The target is an HPt domain-containing protein, named for the histidine phosphotransfer domain of bacterial signaling relays. The site is a mostly helical surface, with a hydrophobic patch bordered by acidic and polar side chains.

Target sequence: MINPNKNNEPLDLTYLRDMSGDSAEFIIEMLDLFKAQTPLYIADLGDAIAAKDWPRASGCAHKIKPTFAYVGREDAKEHMQMMERNARELTDVDQLPAAYEEICKFADVLYQQLDQAKANLQK

The starting design, a 64-residue minibinder: SEEQLRKMAEFIAAMLGADPDAVYRLLSGEEDPDEFPFDPNSPESSAIAKRLLRRQRRYLKENQ

Here is the predicted structure of the unmutated complex.
């Protein structure tokens, strides 16, 4: 379950700092890549759910799942793991459209937080 | 370090939906980034990934 209270906290970039040797330039490019690619995966997930293509939806959720962990949102990773599992096992698939809407709301907030994190790194 | 390079490869691969070993070979200089089969439907992501790959390769060269 996505925890909206974490939306008011700074992103935990520990993983990205560890990978980059704490280099602002590397971290900024890693965040740029995330922000460029994640909306495409989320859109594909939405298309799969709308088509009731549950194997495709599970594959999309699988791809999105680790990306949220890299930006410190383990709650969103766990939400994607639930969506992946349910689509794979055909369990509660009637609830996947609502779960998708939750991800879209979360993503809108996340993108603003990414922009703020980039701005802070450029100081 | 080699450990940081492997973690970077895993990050880029996760973002691109690619094989982490293939990305690692690009980062370590064993393959040419221009020959990597980036998804043509993701031109912005491909461009950013190429810049990140080239930055990492340059960093390795400068810190030998």
């Amino acid at each position: 379950m996505i925890n909206p209270n974490k939306n008011n906290e700074p992103l935990d970039l520990t993983y990205l700092r560890d990978m980059s040797g704490d280099s602002a330039e590397f971290i900024i490019e890693m965040l740029d890549l995330f922000k460029a690619q994640t909306p495409l995966y989320i859109a594909d997930l939405g298309d799969a759910i709308a088509a009731k293509d549950w194997p495709r939806a599970s594959g999309c959720a699988h791809k999105i799942k680790p990306t949220f962990a890299y930006v410190g949102r383990e709650d969103a990773k766990e939400h994607m793991q639930m969506m992946e599992r349910n689509a794979r096992e055909l369990t509660d698939v009637d609830q996947l459209p609502a779960a998708y809407e939750e991800i879209c709301k979360f993503a809108d907030v996340l993108y603003q937080q990414l922009d703020q994190a980039k701005a802070n790194l450029q100081k | 370090s080699e450990e940081q390079l492997r973690k970077m490869a895993e990050f880029i691969a996760a973002m691109l939906g690619a094989d982490p070993d293939a990305v690692y070979r690009l980062l370590s200089g064993e393959e040419d980034p221009d020959e990597f089969p980036f998804d043509p439907n993701s031109p912005e992501s491909s461009a950013i990934a190429k810049r990140l790959l080239r930055r990492q390769r340059r960093y390795l060269k400068e810190n030998q």

The binder lays helices 1 and 3 across target residues including M19, F26, M30 and L33. Every structure and outcome here comes from computation, with nothing measured at the bench. Each mutant is compared with the parent, the best design so far. Swapped residues always belong to the binder, and the residues they touch to the target.

## Mutant 1: A14I and L16R

On helix 1, A14 only grazes the target around P66 and Y70, and binder L16 brushes L33 and Y41. What do A14I and L16R do?

Result: The pair is predicted to be harmless but no help, so the parent stays. I14 rests against P66 and Y70 and makes a backbone hydrogen bond to Y41, while R16 hydrogen-bonds to Q37. New contacts need not make a better design.

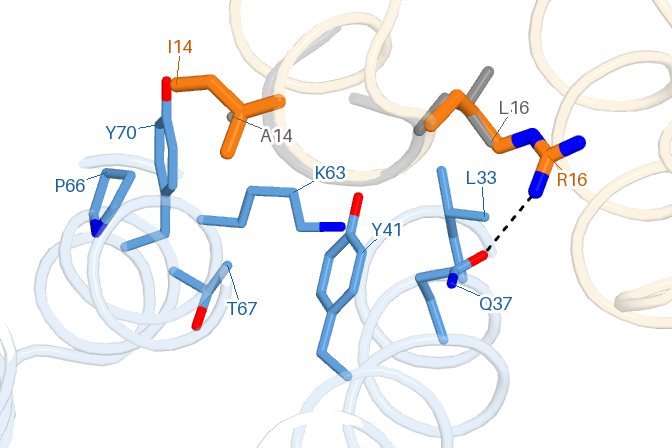
A14I and L16R near target Q37, Y41, P66 and Y70, with old side chains gray, new ones orange and target residues blue. Each close-up shows one of several predicted models, with close polar atoms joined by dashes; some don't hold up in repeat predictions, and the text doesn't count them.

## Mutant 2: E3R and M8Q

Earlier in helix 1, E3 has no stable partner, while M8 lies against target F26 and M30. How do E3R and M8Q fare?

Result: Together they are predicted to improve binding, and both are kept. Q8 gives up M30 but keeps F26, touches M19 and hydrogen-bonds to its backbone. R3 makes no lasting contact, so that bond is a plausible cause, though neither swap is tested alone.

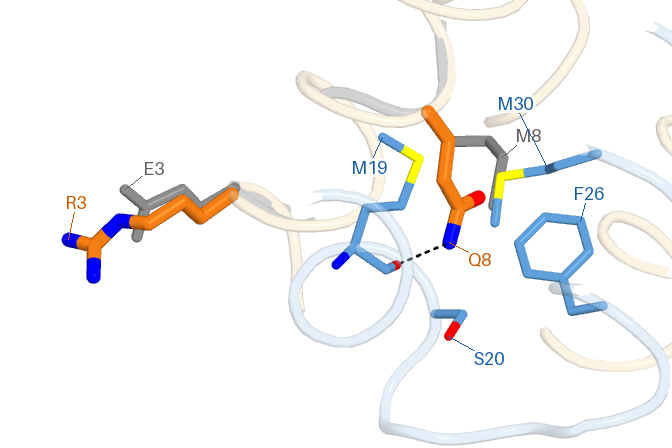
M8Q and E3R, with target M19, S20, F26 and M30.

## Mutant 3: A14T

In the new parent, A14 touches target Y70 and its backbone bonds to Y41. What happens with A14T?

Result: This swap is predicted to be harmful and is dropped. T14 meets P66 and Y70 but loses the Y41 bond. Branching alone seems an unlikely cause, since isoleucine is tolerated in mutant 1; the hydroxyl may suit these rings poorly.

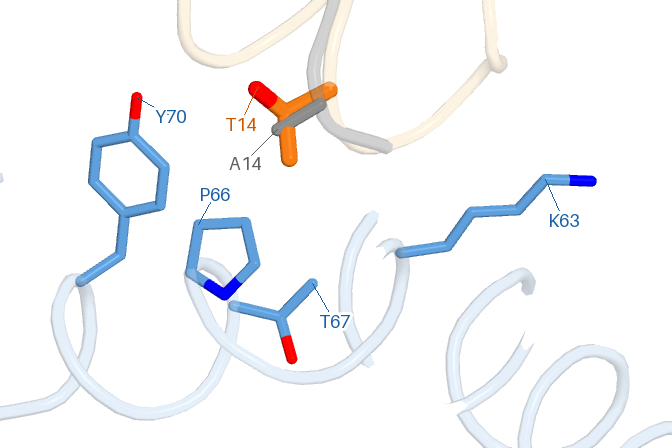
A14T beside target K63, P66, T67 and Y70.

## Mutant 4: S45V and R51K

On helix 3, S45 hydrogen-bonds to target Q37, and R51 skims E29. What comes of S45V with R51K?

Result: The pair is predicted to be helpful and joins the parent. V45 trades the bond for packing against A36 and Q37, while K51 still only skims E29. A small nonpolar side chain probably suits position 45, although the two effects are not separated.

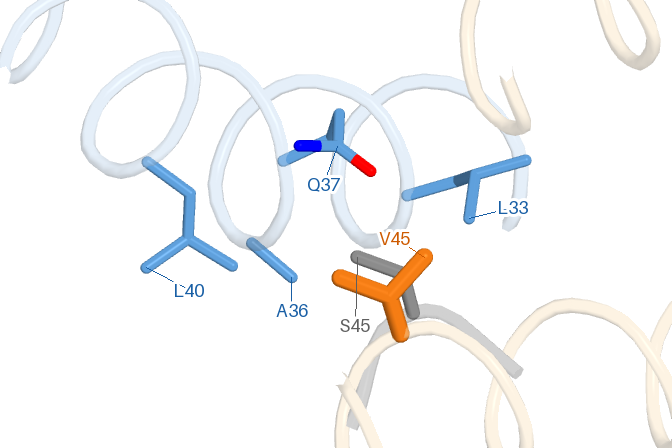
S45V among target L33, A36, Q37 and L40.

## Mutant 5: S42W and V45L

Loop residue S42 just reaches target L40, and V45 sits on A36 and Q37. How does the site take S42W and V45L?

Result: They are predicted to impair binding severely, and neither is kept. W42 leans on L40, and L45 has the same partners as valine. The contacts do not explain the drop, though either side chain may be too bulky.

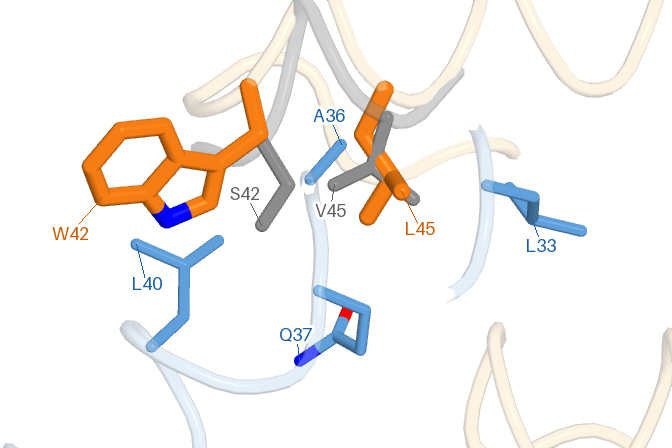
V45L and S42W near target A36, Q37 and L40.

## Mutant 6: V45K, L52F and R55A

Along helix 3, V45 touches target A36 and Q37, L52 covers F26, E29 and M30, and R55 forms salt bridges with E25 and E29. What follows from V45K, L52F and R55A?

Result: The trio is predicted to be very harmful, so the parent stands. K45 finds a salt bridge with target D44, but A55 loses both of arginine's, F52 exchanges F26 for L33, and binder I48 leaves D32 and L33. These losses likely outweigh the new bridge.

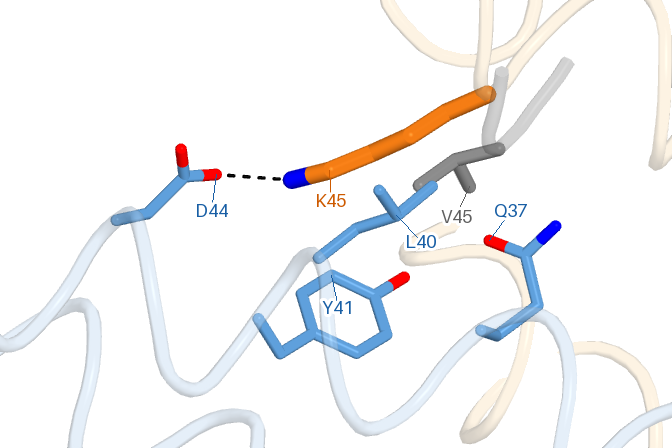
V45K near target Q37, L40, Y41 and D44, with the old binder overlaid on the new pose.

## Mutant 7: M15F and R55N

M15, on helix 1, nestles against target L33, F34 and T67, while R55 pairs with E25 and E29. What about M15F with R55N?

Result: The combination is predicted to impair binding and is set aside. F15 adds contacts with Q37 and Y70, but N55 offers only a hydrogen bond to E29. Losing positive charge beside two glutamates may be the cost, though the new ring could contribute.

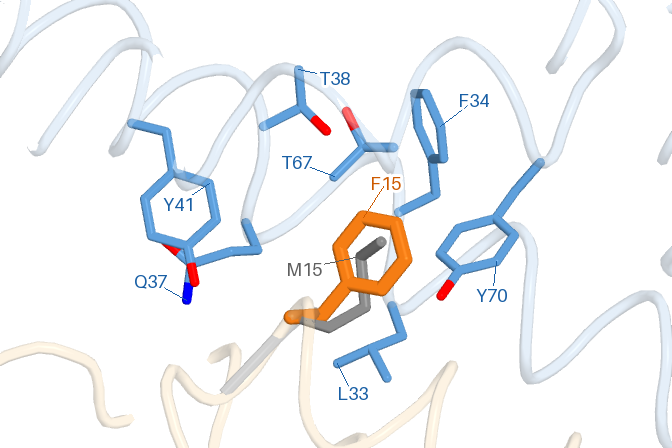
M15F amid target L33, F34, Q37, T67 and Y70.

## Mutant 8: I12V

I12, on helix 1, touches target L33. Does trimming it with I12V matter?

Result: Predicted binding is essentially unchanged, and the parent keeps isoleucine. V12 still reaches L33, suggesting that the extra carbon contributes little.

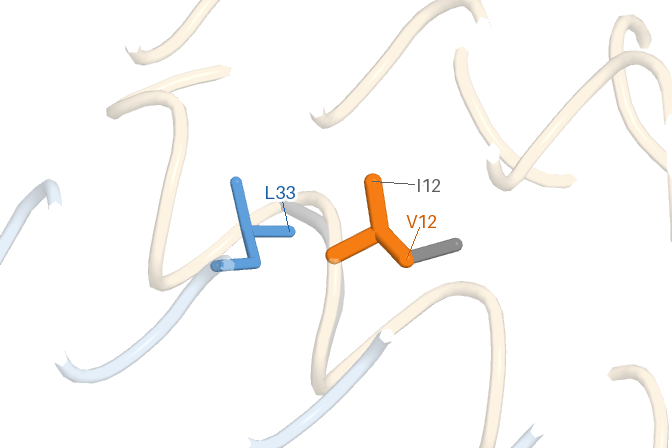
I12V next to target L33.

## Mutant 9: L16M

Binder L16 makes only glancing contact with target Y41. What does L16M bring?

Result: The swap is predicted to be harmful, so leucine stays. M16 brushes L33, Q37 and Y41 without settling against any, and the contacts offer no clear explanation.

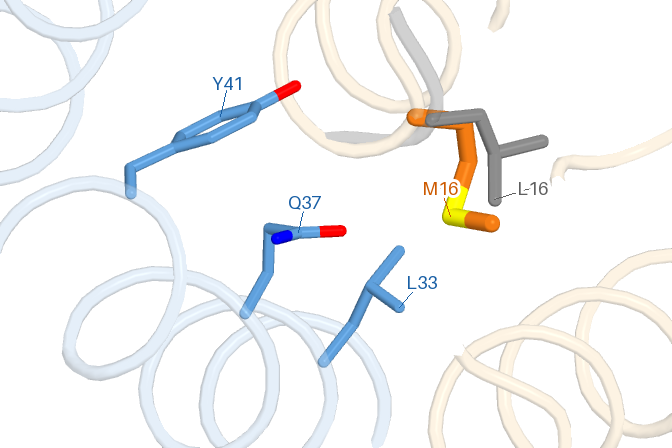
L16M with target L33, Q37 and Y41.

## Mutant 10: S42I, I48L and K61A

S42 grazes target L40. On helix 3, I48 lies against D32 and L33, and K61 has no regular partner. How do S42I, I48L and K61A perform?

Result: They are predicted to improve binding, and all three carry forward. I42 now rests on L40, L48 keeps D32 and L33, and A61 stays clear of the target. Hydrophobic cover for L40 may help, but no swap is isolated, and tryptophan also reaches L40 in the discarded mutant 5.

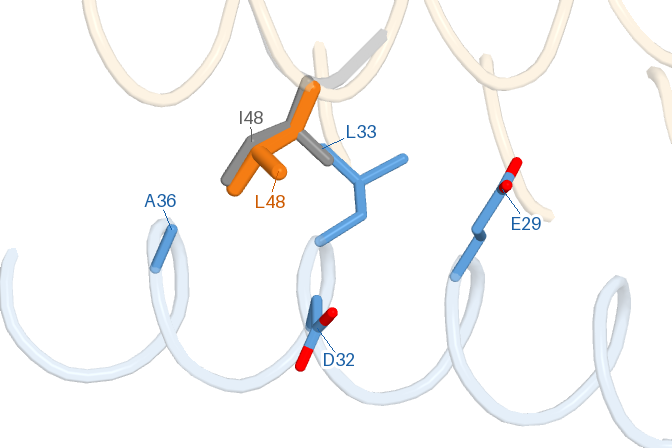
I48L facing target E29, D32, L33 and A36.

## Mutant 11: P33I

Binder P33 sits in a loop with no lasting target contact. What is the effect of P33I?

Result: It is predicted to be helpful and enters the parent. I33 makes no steady contact either, although binder R55 regains a contact with target F26. Replacing a rigid proline might let helix 3 settle differently, but that is speculation.

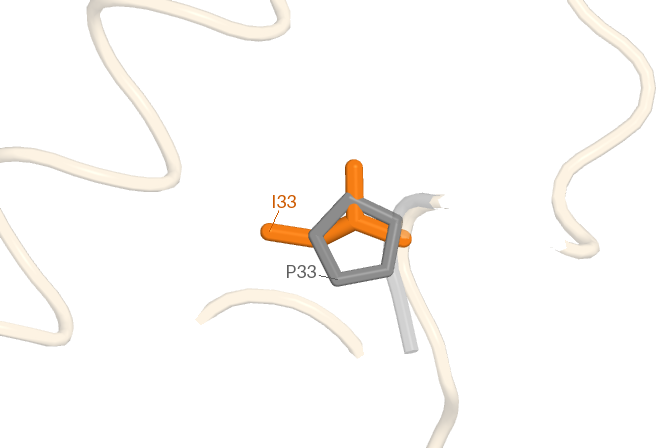
P33I, with no target residue near enough to draw.

## Mutant 12: K7M

K7, on helix 1, forms a salt bridge with target D18 and lies along M19. How does K7M compare?

Result: The swap is predicted to be neutral, and lysine stays. M7 packs against Y15, D18 and M19, which may make up for the lost charge pair.

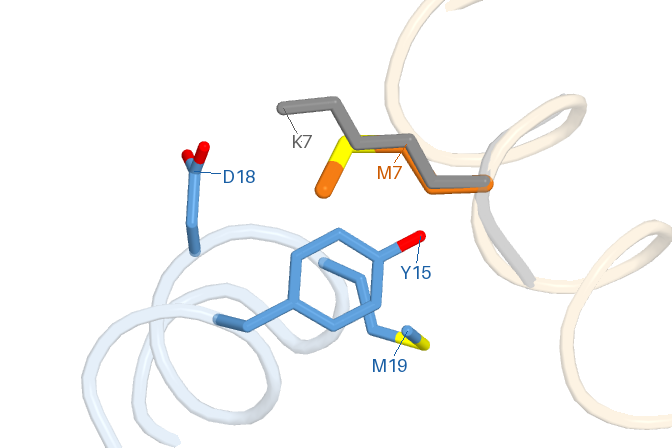
K7M beside target Y15, D18 and M19.

## Mutant 13: K7N, E10V and A49E

K7 engages target D18 and M19, nearby E10 skims Y15 and Y70, and A49 on helix 3 touches L33. What do K7N, E10V and A49E do together?

Result: They are predicted to impair binding sharply and are discarded. N7 hardly reaches M19, V10 has no stable partner, and binder Q4 loses its bond to the D18 backbone. E49 puts a charge against hydrophobic L33. Either that mismatch or a loosened helix 1 could be responsible.

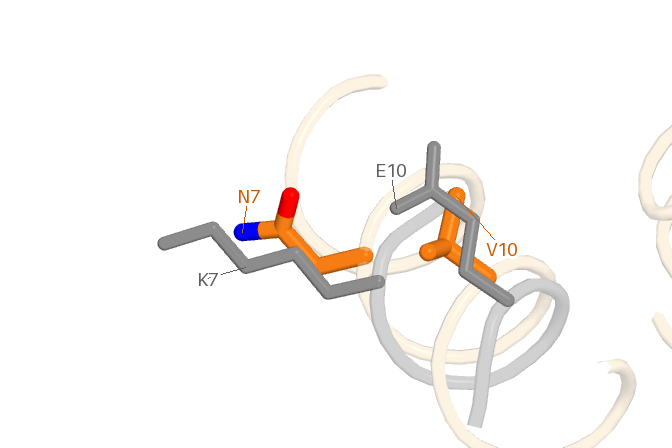
K7N and E10V, with the old binder overlaid on the new pose and no target residue close enough to draw.

## Mutant 14: F11I, L48T and A49L

F11, on helix 1, sits among target L16, M19, M30 and Y70. L48 touches D32 and L33, and A49 also meets L33. What happens with F11I, L48T and A49L?

Result: This set is predicted to be very harmful, and the parent remains. All three positions keep their partners, and I11 adds Y15. However, binder Q4 and K7 lose their bonds to D18, and binder M15 shifts from L33 to M30, suggesting a disturbed fit.

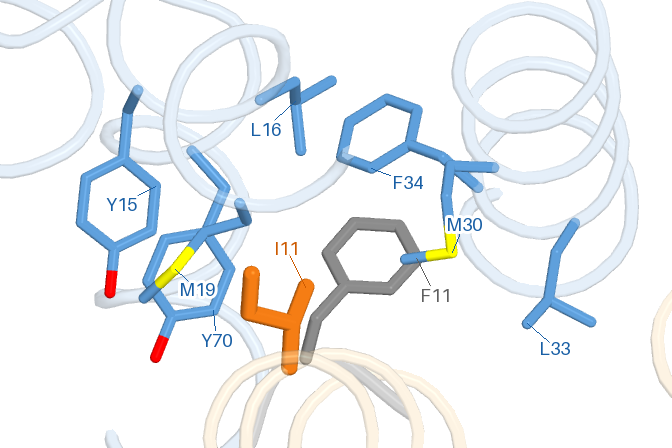
F11I among target Y15, L16, M19, M30 and Y70.

## Mutant 15: F11I

The parent still has F11 against target L16, M19, M30 and Y70. What does F11I do alone?

Result: It is predicted to impair binding, though less than the triple swap, so phenylalanine stays. I11 again adds Y15, while binder K7 loses its salt bridge and binder M15 loses T67. The flat ring probably fills this pocket better, and the helix 3 swaps likely add to the damage in mutant 14.

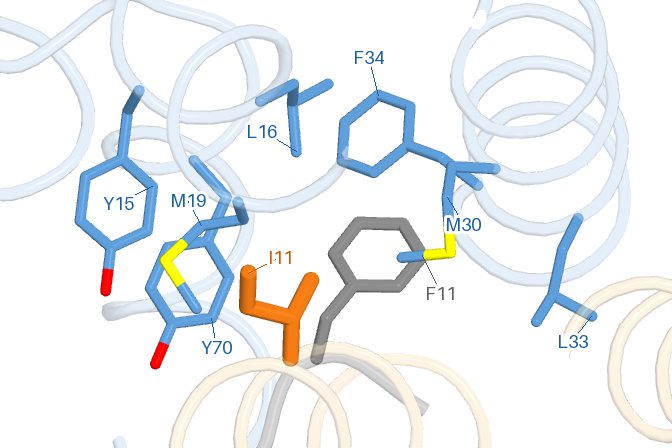
F11I alone, with target Y15, L16, M19, M30 and Y70.

## Mutant 16: A14W

A14 meets the target through a backbone hydrogen bond to Y41. How does A14W fare?

Result: The swap is predicted to be strongly harmful and is rejected. W14 keeps that bond, spreads over H62, K63, P66 and Y70, and hydrogen-bonds to T67 and the K63 backbone. Yet binder G17 loses its bond to Y41, and binder K7 its bridge to D18. Making room for the large ring may displace helix 1.

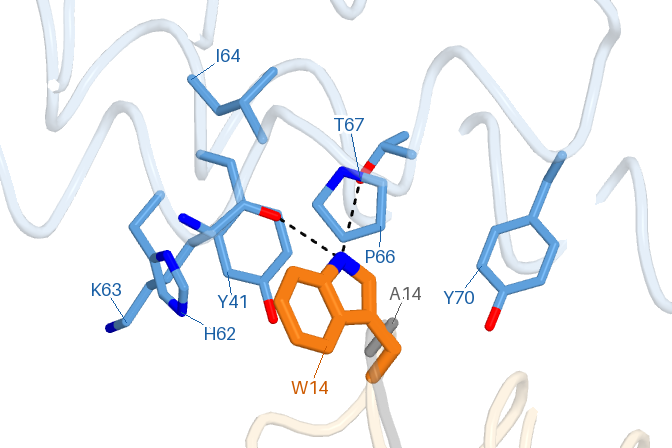
A14W near target Y41, H62, K63, P66, T67 and Y70.

## Mutant 17: Q56A

Q56, on helix 3, lies against target F26. What does Q56A change?

Result: Alanine is predicted to improve binding and is kept. A56 still touches F26, while binder Y59 gains S20 and G21, and binder L52 regains E29. The smaller side chain may let the helix sit closer.

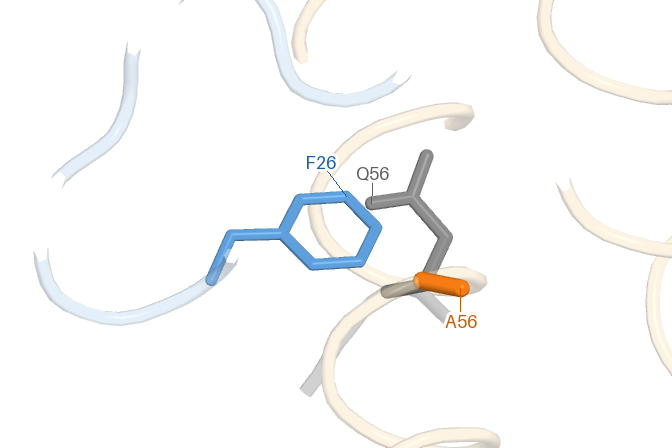
Q56A beside target F26.

## What this target wants

Mutant 17 is the best design overall, predicted to bind far better than the start, with a confidently modelled interface. It carries E3R, M8Q, P33I, S42I, S45V, I48L, R51K, Q56A and K61A.

Final sequence: SERQLRKQAEFIAAMLGADPDAVYRLLSGEEDIDEFPFDPNIPEVSALAKKLLRRARRYLAENQ

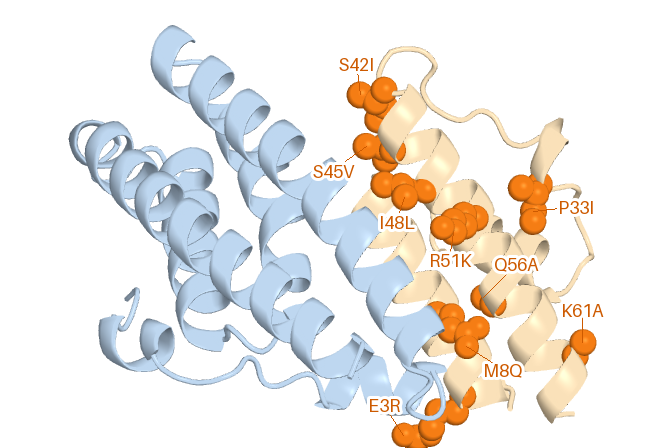
The final complex, with the target pale blue, the binder pale orange and side chains that differ from the start as orange spheres.

On binder helix 1, the predictions favor aromatic F11 in the pocket formed by target L16, M19, M30 and Y70, with M15 against L33 and F34. At the edge, the glutamines at binder positions 4 and 8 hydrogen-bond to the target backbone. Alanine is enough at 14, while 7 tolerates methionine and 12 valine.

Around helix 3, they favor moderately sized nonpolar side chains at 42, 45, 48 and 52, alanine at 49 and 56, and positively charged R55 beside target E25 and E29. Apart from A56, these preferences rest on combined swaps. Away from the interface, isoleucine is favored over proline at binder position 33.

The predictions argue against threonine or tryptophan at 14, isoleucine at 11 and methionine at 16. Less certainly, they disfavor extra bulk at 42 and 45, polar or charged groups against target L33, and removing the charge at 55. Throughout, preserving the fit of both helices appears to matter more than adding contacts at one residue.